# Designing a minibinder for a thioredoxin-like fold protein

The target is a thioredoxin-like fold domain-containing protein from the TACK group.

Target sequence: MDEETRRRLMELFKELKGPVRLYLFTTQGHCLYCNETETIVDEVSSLSELIEVVKCECEADSEEARRFGIERHPAIVVHGEKPYGIRYFGMPSGYEFGTLIEAILAVSTGESGLPQAVEERVRGVDKPAHIQVFVTPTCPYCPLMATAAHRFALVNQNITADVIEAVEFPELADRYRVMAVPKTIINDRVEFEGAIPEREFAELLIKAVGG

Starting binder sequence: RRMTFREIFRKFSEFAAILYLLLQGPDDFKSEEEMEDYIDAFAYVMDMTDEEYEEVYDLFKEFFGV

Predicted structure:
Amino acid sequence: MDEETRRRLMELFKELKGPVRLYLFTTQGHCLYCNETETIVDEVSSLSELIEVVKCECEADSEEARRFGIERHPAIVVHGEKPYGIRYFGMPSGYEFGTLIEAILAVSTGESGLPQAVEERVRGVDKPAHIQVFVTPTCPYCPLMATAAHRFALVNQNITADVIEAVEFPELADRYRVMAVPKTIINDRVEFEGAIPEREFAELLIKAVGG
Amino acid sequence: RRMTFREIFRKFSEFAAILYLLLQGPDDFKSEEEMEDYIDAFAYVMDMTDEEYEEVYDLFKEFFGV
């Protein structure tokens, strides 16, 4: 991390209010970017005493990975004072570094940043919702959808939002026919490509859950 | 008038891609048109008012030097 980035990040972290816990799941098996992701997480956490890292070097059948439902590595789960369905699969590099920082700030402050009308719609989701947002590090528009999904998961405990590095998980990306990023899939029932307004994303979420 | 980084963050805390540009990002925009295209996409996603758009536009010019 260069000095300018470090200085700007330290300034941002003055806005942290509550404790943040980053769960890092790695494996000793095949994992191209587990070490690099660990370095990123360690560097970020070193900038604030509010950020704790819990490292889990878990094989596929470990209790901790199973308890969190982690099937792919590396994985980062972001909790505040309470747990959230805010998850990141792959190395949060390039434009997705901003996605990780936004998630940290969100769980620390407890503020979603969503317009109130959108937030109220999302709070109304009363059934389990699983959002997957496929991204790449060089996609400048991907963080807009990734962050929106994580904000929905902040607002409502029924929502799990996974941001997934498509290049690192090609079998999963192929399963969902990811041809362009960002691509969003909700409960395997609703899917869309590209960046759309947060209000429309919330309505598609409700559609996917309702029916 | 130049906004501080804290004022920018407080006002535009929804800016993961802008946080990347502010934290990692040098002179990534090749032209003012490319910068405007990015701001337009952001404004579309966030349902920004014209006033908010102008503030973001000024921010991008200040930080990314186009």
């Amino acid at each position: 991390m260069d000095e300018e980035t470090r200085r700007r990040l330290m300034e941002l972290f003055k806005e942290l209010k509550g404790p943040v816990r980053l769960y890092l799941f790695t494996t000793q098996g095949h994992c191209l970017y587990c070490n690099e992701t660990e370095t990123i997480v360690d560097e970020v956490s070193s900038l604030s005493e509010l950020i704790e890292v819990v490292k889990c070097e878990c094989e596929a059948d470990s209790e901790e990975a199973r308890r969190f439902g982690i099937e792919r590595h590396p994985a980062i789960v972001v909790h505040g004072e309470k747990p959230y369905g805010i998850r990141y699969f792959g190395m949060p590099s390039g434009y997705e570094f901003g996605t990780l920082i936004e998630a940290i700030l969100a769980v620390s402050t407890g503020e979603s940043g969503l317009p109130q009308a959108v937030e109220e719609r999302v709070r109304g989701v009363d059934k389990p919702a699983h959002i997957q947002v496929f991204v790449t590090p060089t996609c400048p528009y991907c963080p807009l959808m990734a962050t929106a999904a994580h904000r929905f998961a902040l607002v409502n405990q029924n929502i799990t939002a996974d941001v997934i590095e498509a290049v690192e998980f090609p079998e999963l990306a192929d399963r969902y026919r990811v041809m362009a990023v960002p691509k969003t899939i909700i409960n395997d029932r609703v899917e869309f490509e590209g960046a759309i307004p947060e209000r429309e994303f919330a309505e598609l979420l409700i559609k996917a859950v309702g029916g | 008038r130049r906004m501080t980084f804290r004022e920018i963050f407080r006002k535009f805390s929804e800016f993961a891609a802008i946080l990347y540009l502010l934290l990692q990002g040098p002179d990534d925009f090749k032209s003012e048109e490319e910068m405007e295209d990015y701001i337009d996409a952001f404004a579309y996603v966030m349902d920004m008012t014209d006033e908010e758009y102008e503030e973001v536009y000024d921010l991008f010019k200040e930080f990314f030097g186009v």

All structures and binding outcomes here are computed predictions, with no experiments behind them.

## Helix 3, helix 2 and the loop before it

The first candidate makes the swap Y44I in the starting baseline, replacing a helix 3 tyrosine that rests on target P197. It is predicted to be the weaker binder. No reliable pose emerges, but a flat ring may cover proline better than a branched chain does.

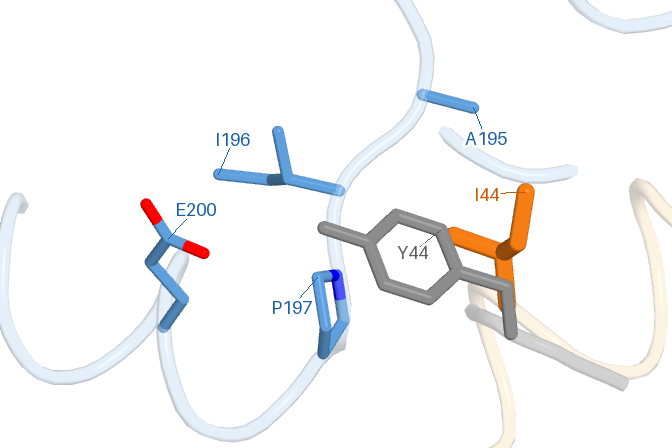
Y44I is shown near target I196 and P197, with the old side chain gray, the new one orange and target residues blue. Only one of the repeated predictions is pictured each time, with dashes for its possible hydrogen bonds; the description keeps to bonds found in a majority of the models.

Y20L replaces a helix 2 tyrosine that has no consistent partner. Its predicted effect on binding is essentially nothing. The leucine lies against target R8 and L9, contacts that bring no evident advantage.

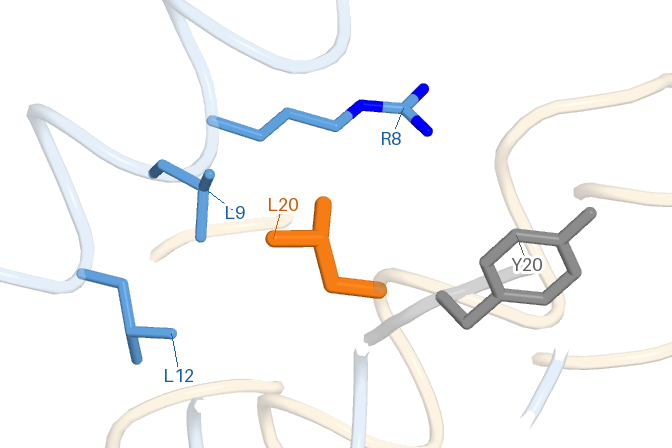
Y20L is shown near target R8, L9 and L12, with the old binder overlaid on the new pose.

S13H alters a loop serine that grazes target E102. If this swap is made, binding is expected to be comparable. Histidine finds no lasting contact, so little seems gained or lost, and the starting design remains the baseline.

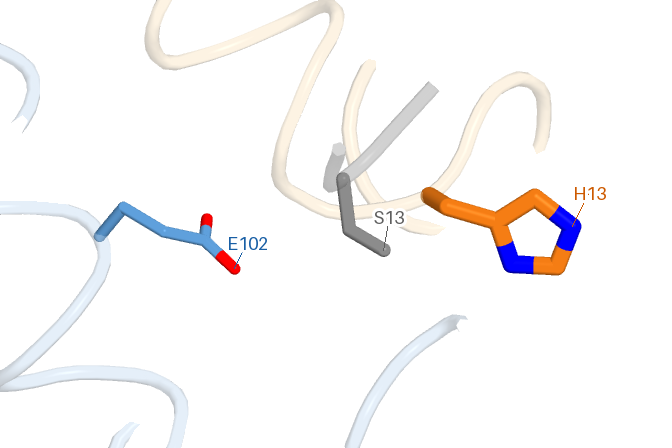
S13H is shown beside target E102.

## The helix 1 and helix 3 contacts

The next candidate is F9Y+E14R+A16G+M46Y. In the baseline, F9 lies against target L12, E15 and L105, and E14 forms a salt bridge with target R151. Binder A16 has no steady partner, and M46 touches target E198. With these swaps, the complex is predicted to be far more stable, and it becomes the baseline.

The pose shifts. Y9 keeps the same partners, R14 makes a backbone hydrogen bond to target R151, G16 brushes target E102 and R151, and Y46 reaches target L144 as well as E198. Binder T4, R6 and R10 gain contacts with target E11, K14 and E15, respectively. Better cover of the target's L144 and a closer fit of helix 1 may both help, but no single swap can take the credit.

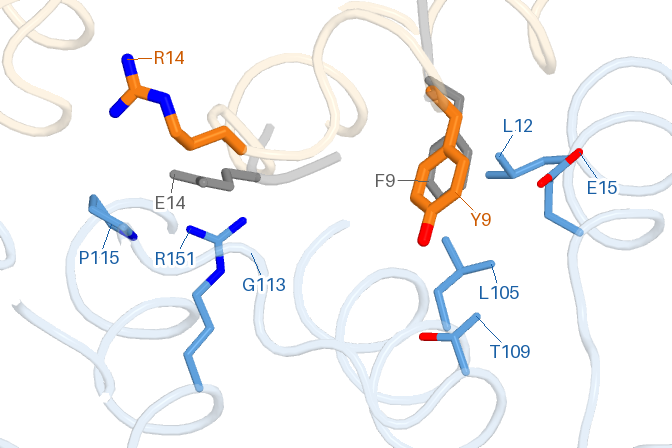
F9Y and E14R are shown with target L12, E15, L105 and R151.

F42L+Y44L+V45A+D47Q changes helix 3 and the following loop. F42 touches target L144, Y44 covers target P197, V45 sits among target L144, M145 and A195, and D47 pairs with target R199. Built from the new baseline, this candidate is the weaker binder in the prediction.

Both leucines keep their predecessors' partners. A45 retains a backbone hydrogen bond with target E198 but loses target M145 and A195, while Q47 trades the salt bridge for contact with target P197. Thinner hydrophobic packing is a plausible cause.

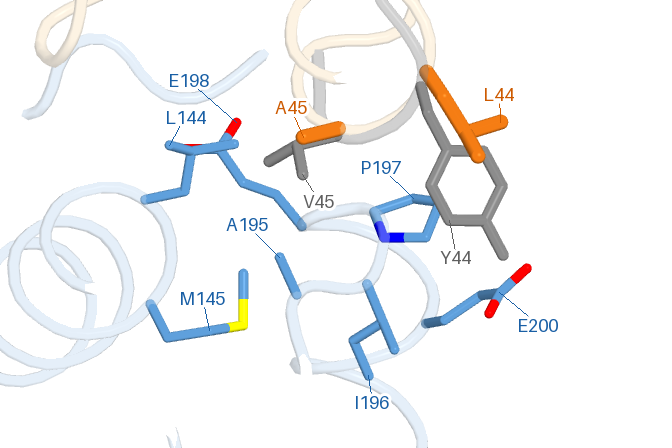
V45A and Y44L are shown with target L144, M145, A195 and P197.

L19M+Y46A replaces a leucine that skims target E102 and the tyrosine lying on target L144 and E198. Its modelled effect is to reduce binding sharply. M19 has no stable contact, A46 hardly reaches target E198, and binder T4 and L21 let go of target E11 and Y95. Removing the large ring probably leaves a gap, though the methionine may also contribute.

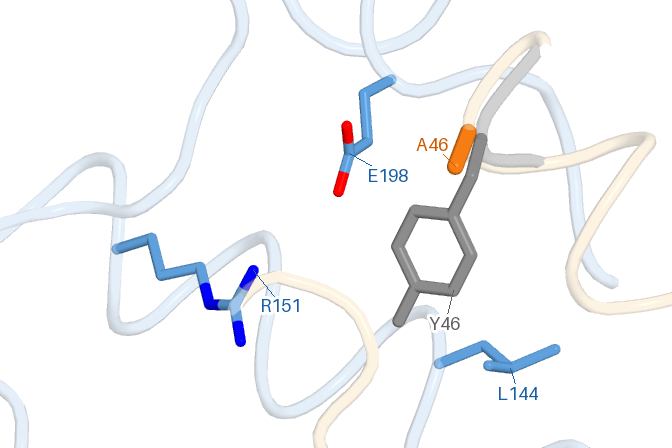
Y46A is shown with target L144, R151 and E198.

In R14A+Q24F+A41L+Y44I, the outgoing R14 has a backbone hydrogen bond to target R151, and Q24 lightly touches target T5, G94 and Y95. Binder A41 and Y44 rest on target Y141 and P197. If these swaps are made, binding is expected to be much poorer.

A14 keeps the backbone bond, F24 grazes target R8, L41 adds target A195, and I44 still meets target P197, while L21 leaves target Y95. These contacts do not readily explain so large a drop, although Y44I is also unfavorable alone in the starting design.

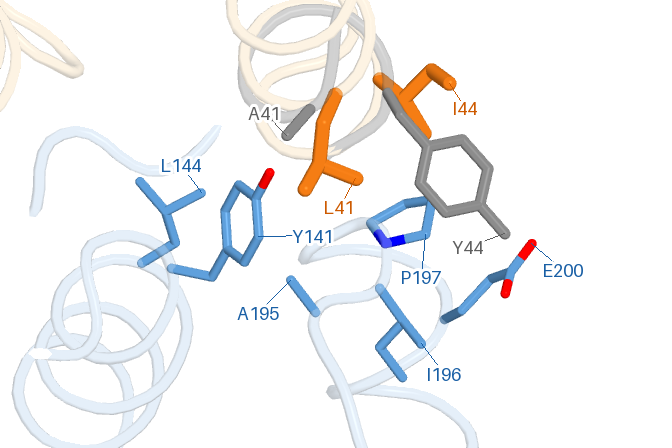
A41L and Y44I are shown with target Y141, A195 and P197.

F5P+Y44F replaces two rings that lean on target R8 and P197, respectively. Assuming the binder acquires both swaps, the modelled complex is about as stable as before. P5 touches target R8, E11 and L12, and F44 stays on target P197, though binder T4 and L21 lose their hold on target E11 and Y95. This suggests that the ring at position 44 matters more than its hydroxyl.

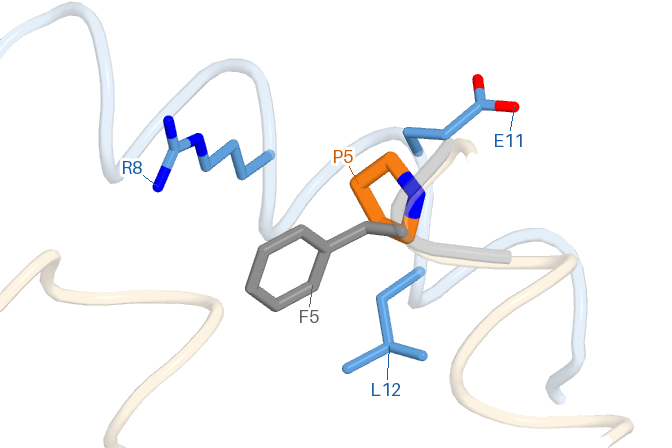
F5P is shown with target R8, E11 and L12.

The R10L candidate removes a helix 1 arginine that forms a salt bridge with target E15. It is predicted to be neither stronger nor weaker than the baseline. Leucine still contacts that glutamate, and the charge pair may be dispensable because binder R6 supplies another.

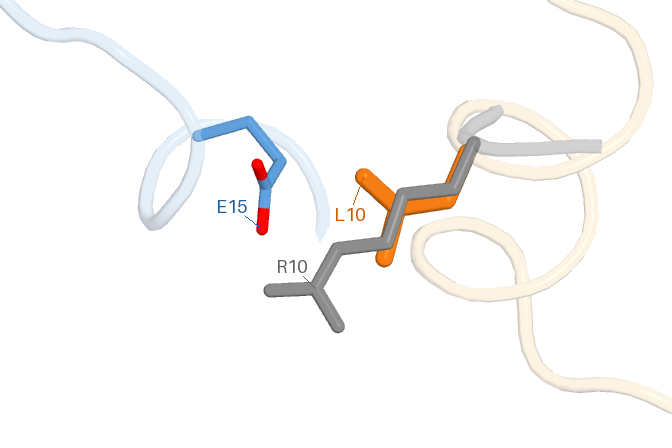
R10L is shown beside target E15.

R6K+R14A+L23Y+V45L spans the interface. R6 contacts target E11, K14 and E15, and R14 has its backbone bond to target R151. L23 lies on target R8 and L9, and V45 nestles among target L144, M145 and A195. Together the swaps greatly reduce predicted binding, so the baseline stands. With no dependable pose to inspect, crowding by the larger side chains at 23 and 45 is only a conjecture.

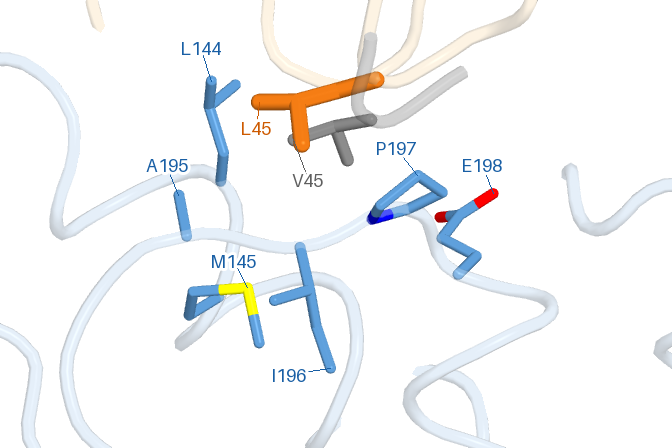
V45L is shown with target L144, M145, A195 and E198.

## Helix 2 and the surface around target Y95

Y20S+D47A replaces a tyrosine that now lies on target G98 and P143, and the aspartate paired with target R199. If both swaps are made, binding is expected to be better, and this candidate becomes the baseline.

S20 keeps the contact with target P143 and hydrogen bonds to the target backbone at Y95 and T99. Binder Q24 and D28 settle against target G94 and Y95, while A47 has no regular partner. A small polar residue may let helix 2 sit closer, outweighing the lost salt bridge, but neither swap is tested alone.

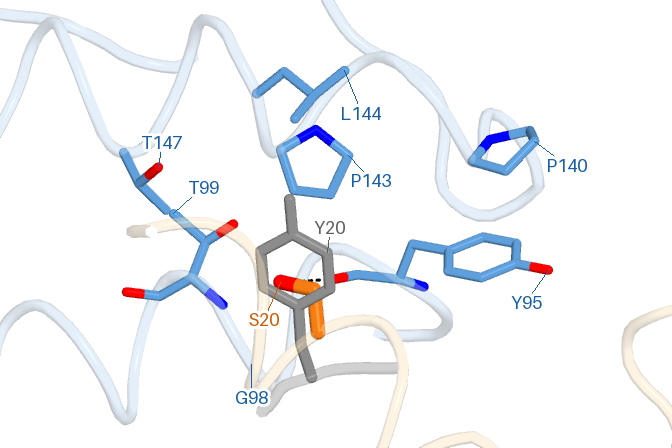
Y20S is shown with target Y95, G98, T99 and P143.

F5K+A17M changes the phenylalanine on target R8 and an alanine tucked against target P143 and L144. With this pair, the complex is predicted to be far less stable.

The pose shifts, with K5 near the like-charged target R7 and M17 making a backbone hydrogen bond to target E102. Binder I18 gains contacts, but binder R6 loses target E11 and K14, and L19 loses target L12. Charge repulsion and excess bulk at 17 could each be responsible.

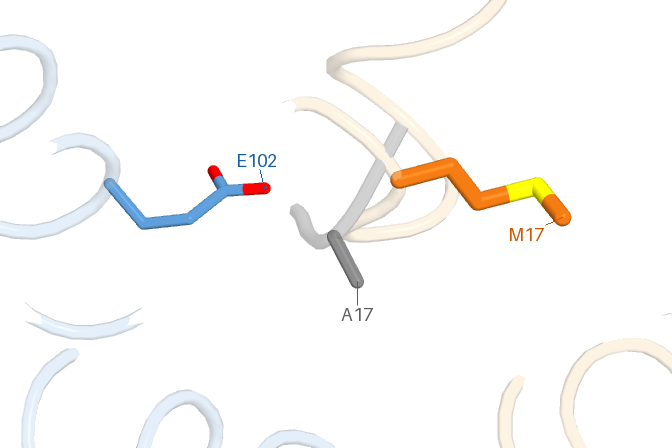
A17M is shown near target E102, with the old binder overlaid on the new pose.

The D28V candidate replaces a loop aspartate that rests against target Y95. It is computed to be the stronger binder and becomes the baseline. Valine keeps that contact, L19 gains one with target E102, and S20 loses its bond to target T99. A nonpolar side chain probably suits the aromatic neighbor better than a carboxylate, which is costly to shield from water.

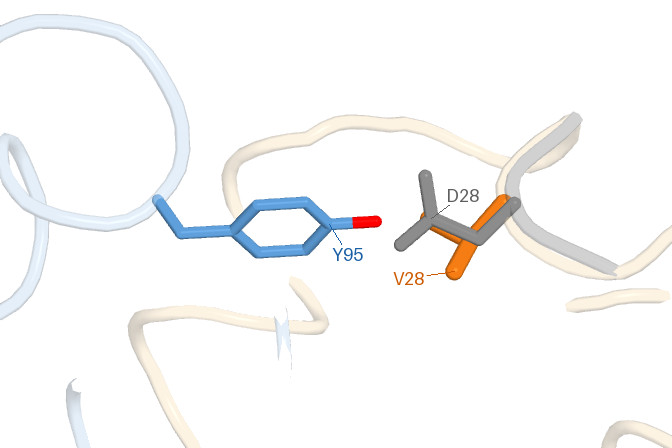
D28V is shown beside target Y95.

V28A trims the valine that now lies on target Y95. It does essentially nothing to predicted binding, and valine stays. Alanine only just reaches the ring, and binder L23 and Q24 lose contacts with target I101 and G94. The benefit of D28V may therefore come more from removing charge than from adding packing.

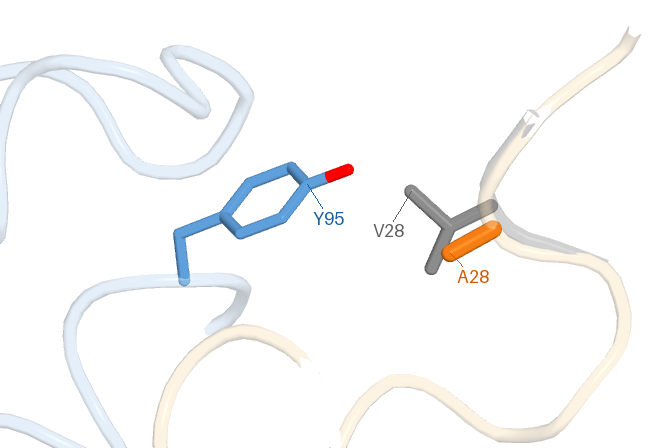
V28A is shown beside target Y95.

A17I enlarges the alanine facing target P143 and L144. If it is made, binding is expected to be poorer. Isoleucine touches the same pair, but S20 loses its hydrogen bond to the backbone of target Y95, suggesting that the added bulk props helix 2 away from the surface.

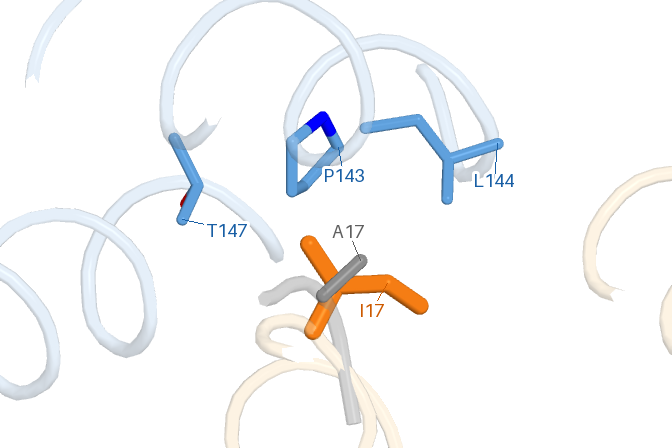
A17I is shown with target P143, L144 and T147.

## The interface as a whole

The best design carries F9Y+E14R+A16G+Y20S+D28V+M46Y+D47A. Its interface is modelled with confidence, and it is predicted to bind far better than the start.

Final sequence: RRMTFREIYRKFSRFGAILSLLLQGPDVFKSEEEMEDYIDAFAYVYAMTDEEYEEVYDLFKEFFGV

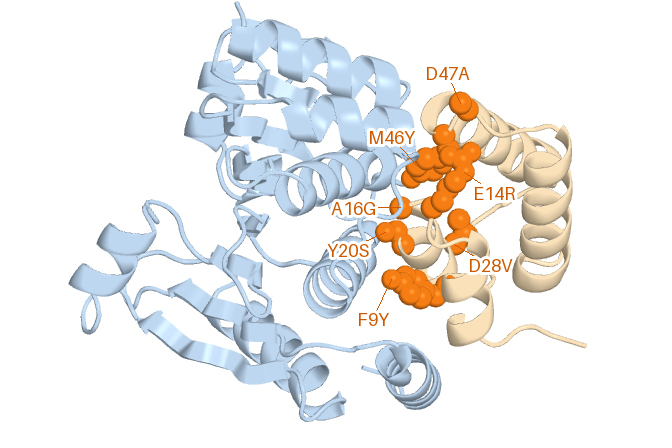
The whole final complex is shown with the target pale blue, the binder pale orange and side chains that differ from the start as orange spheres.

The predictions favor a binder that grips with three helices. On helix 3, they favor an aromatic ring at 44 over target P197, and valine at 45 among target L144, M145 and A195. Binder F42 and Y46 also cover target L144, while Y38 and A41 meet target Y141.

Along helix 2, the favored pattern is a small residue at 17, serine at 20 within reach of the target backbone, and leucine at 23 against target L9, F97 and I101. The following loop does best with a small nonpolar residue at 28, beside target Y95. On helix 1, Y9 covers target L12 and L105, and binder R6 pairs with target E15.

The salt bridges from binder positions 10 and 47 appear expendable. The changes to avoid, on these predictions, are bulk at 17, a branched aliphatic residue at 44 and aspartate at 28. Resizing V45, shrinking Y46 and placing a positive charge at 5 also look risky, though that evidence comes only from combined swaps.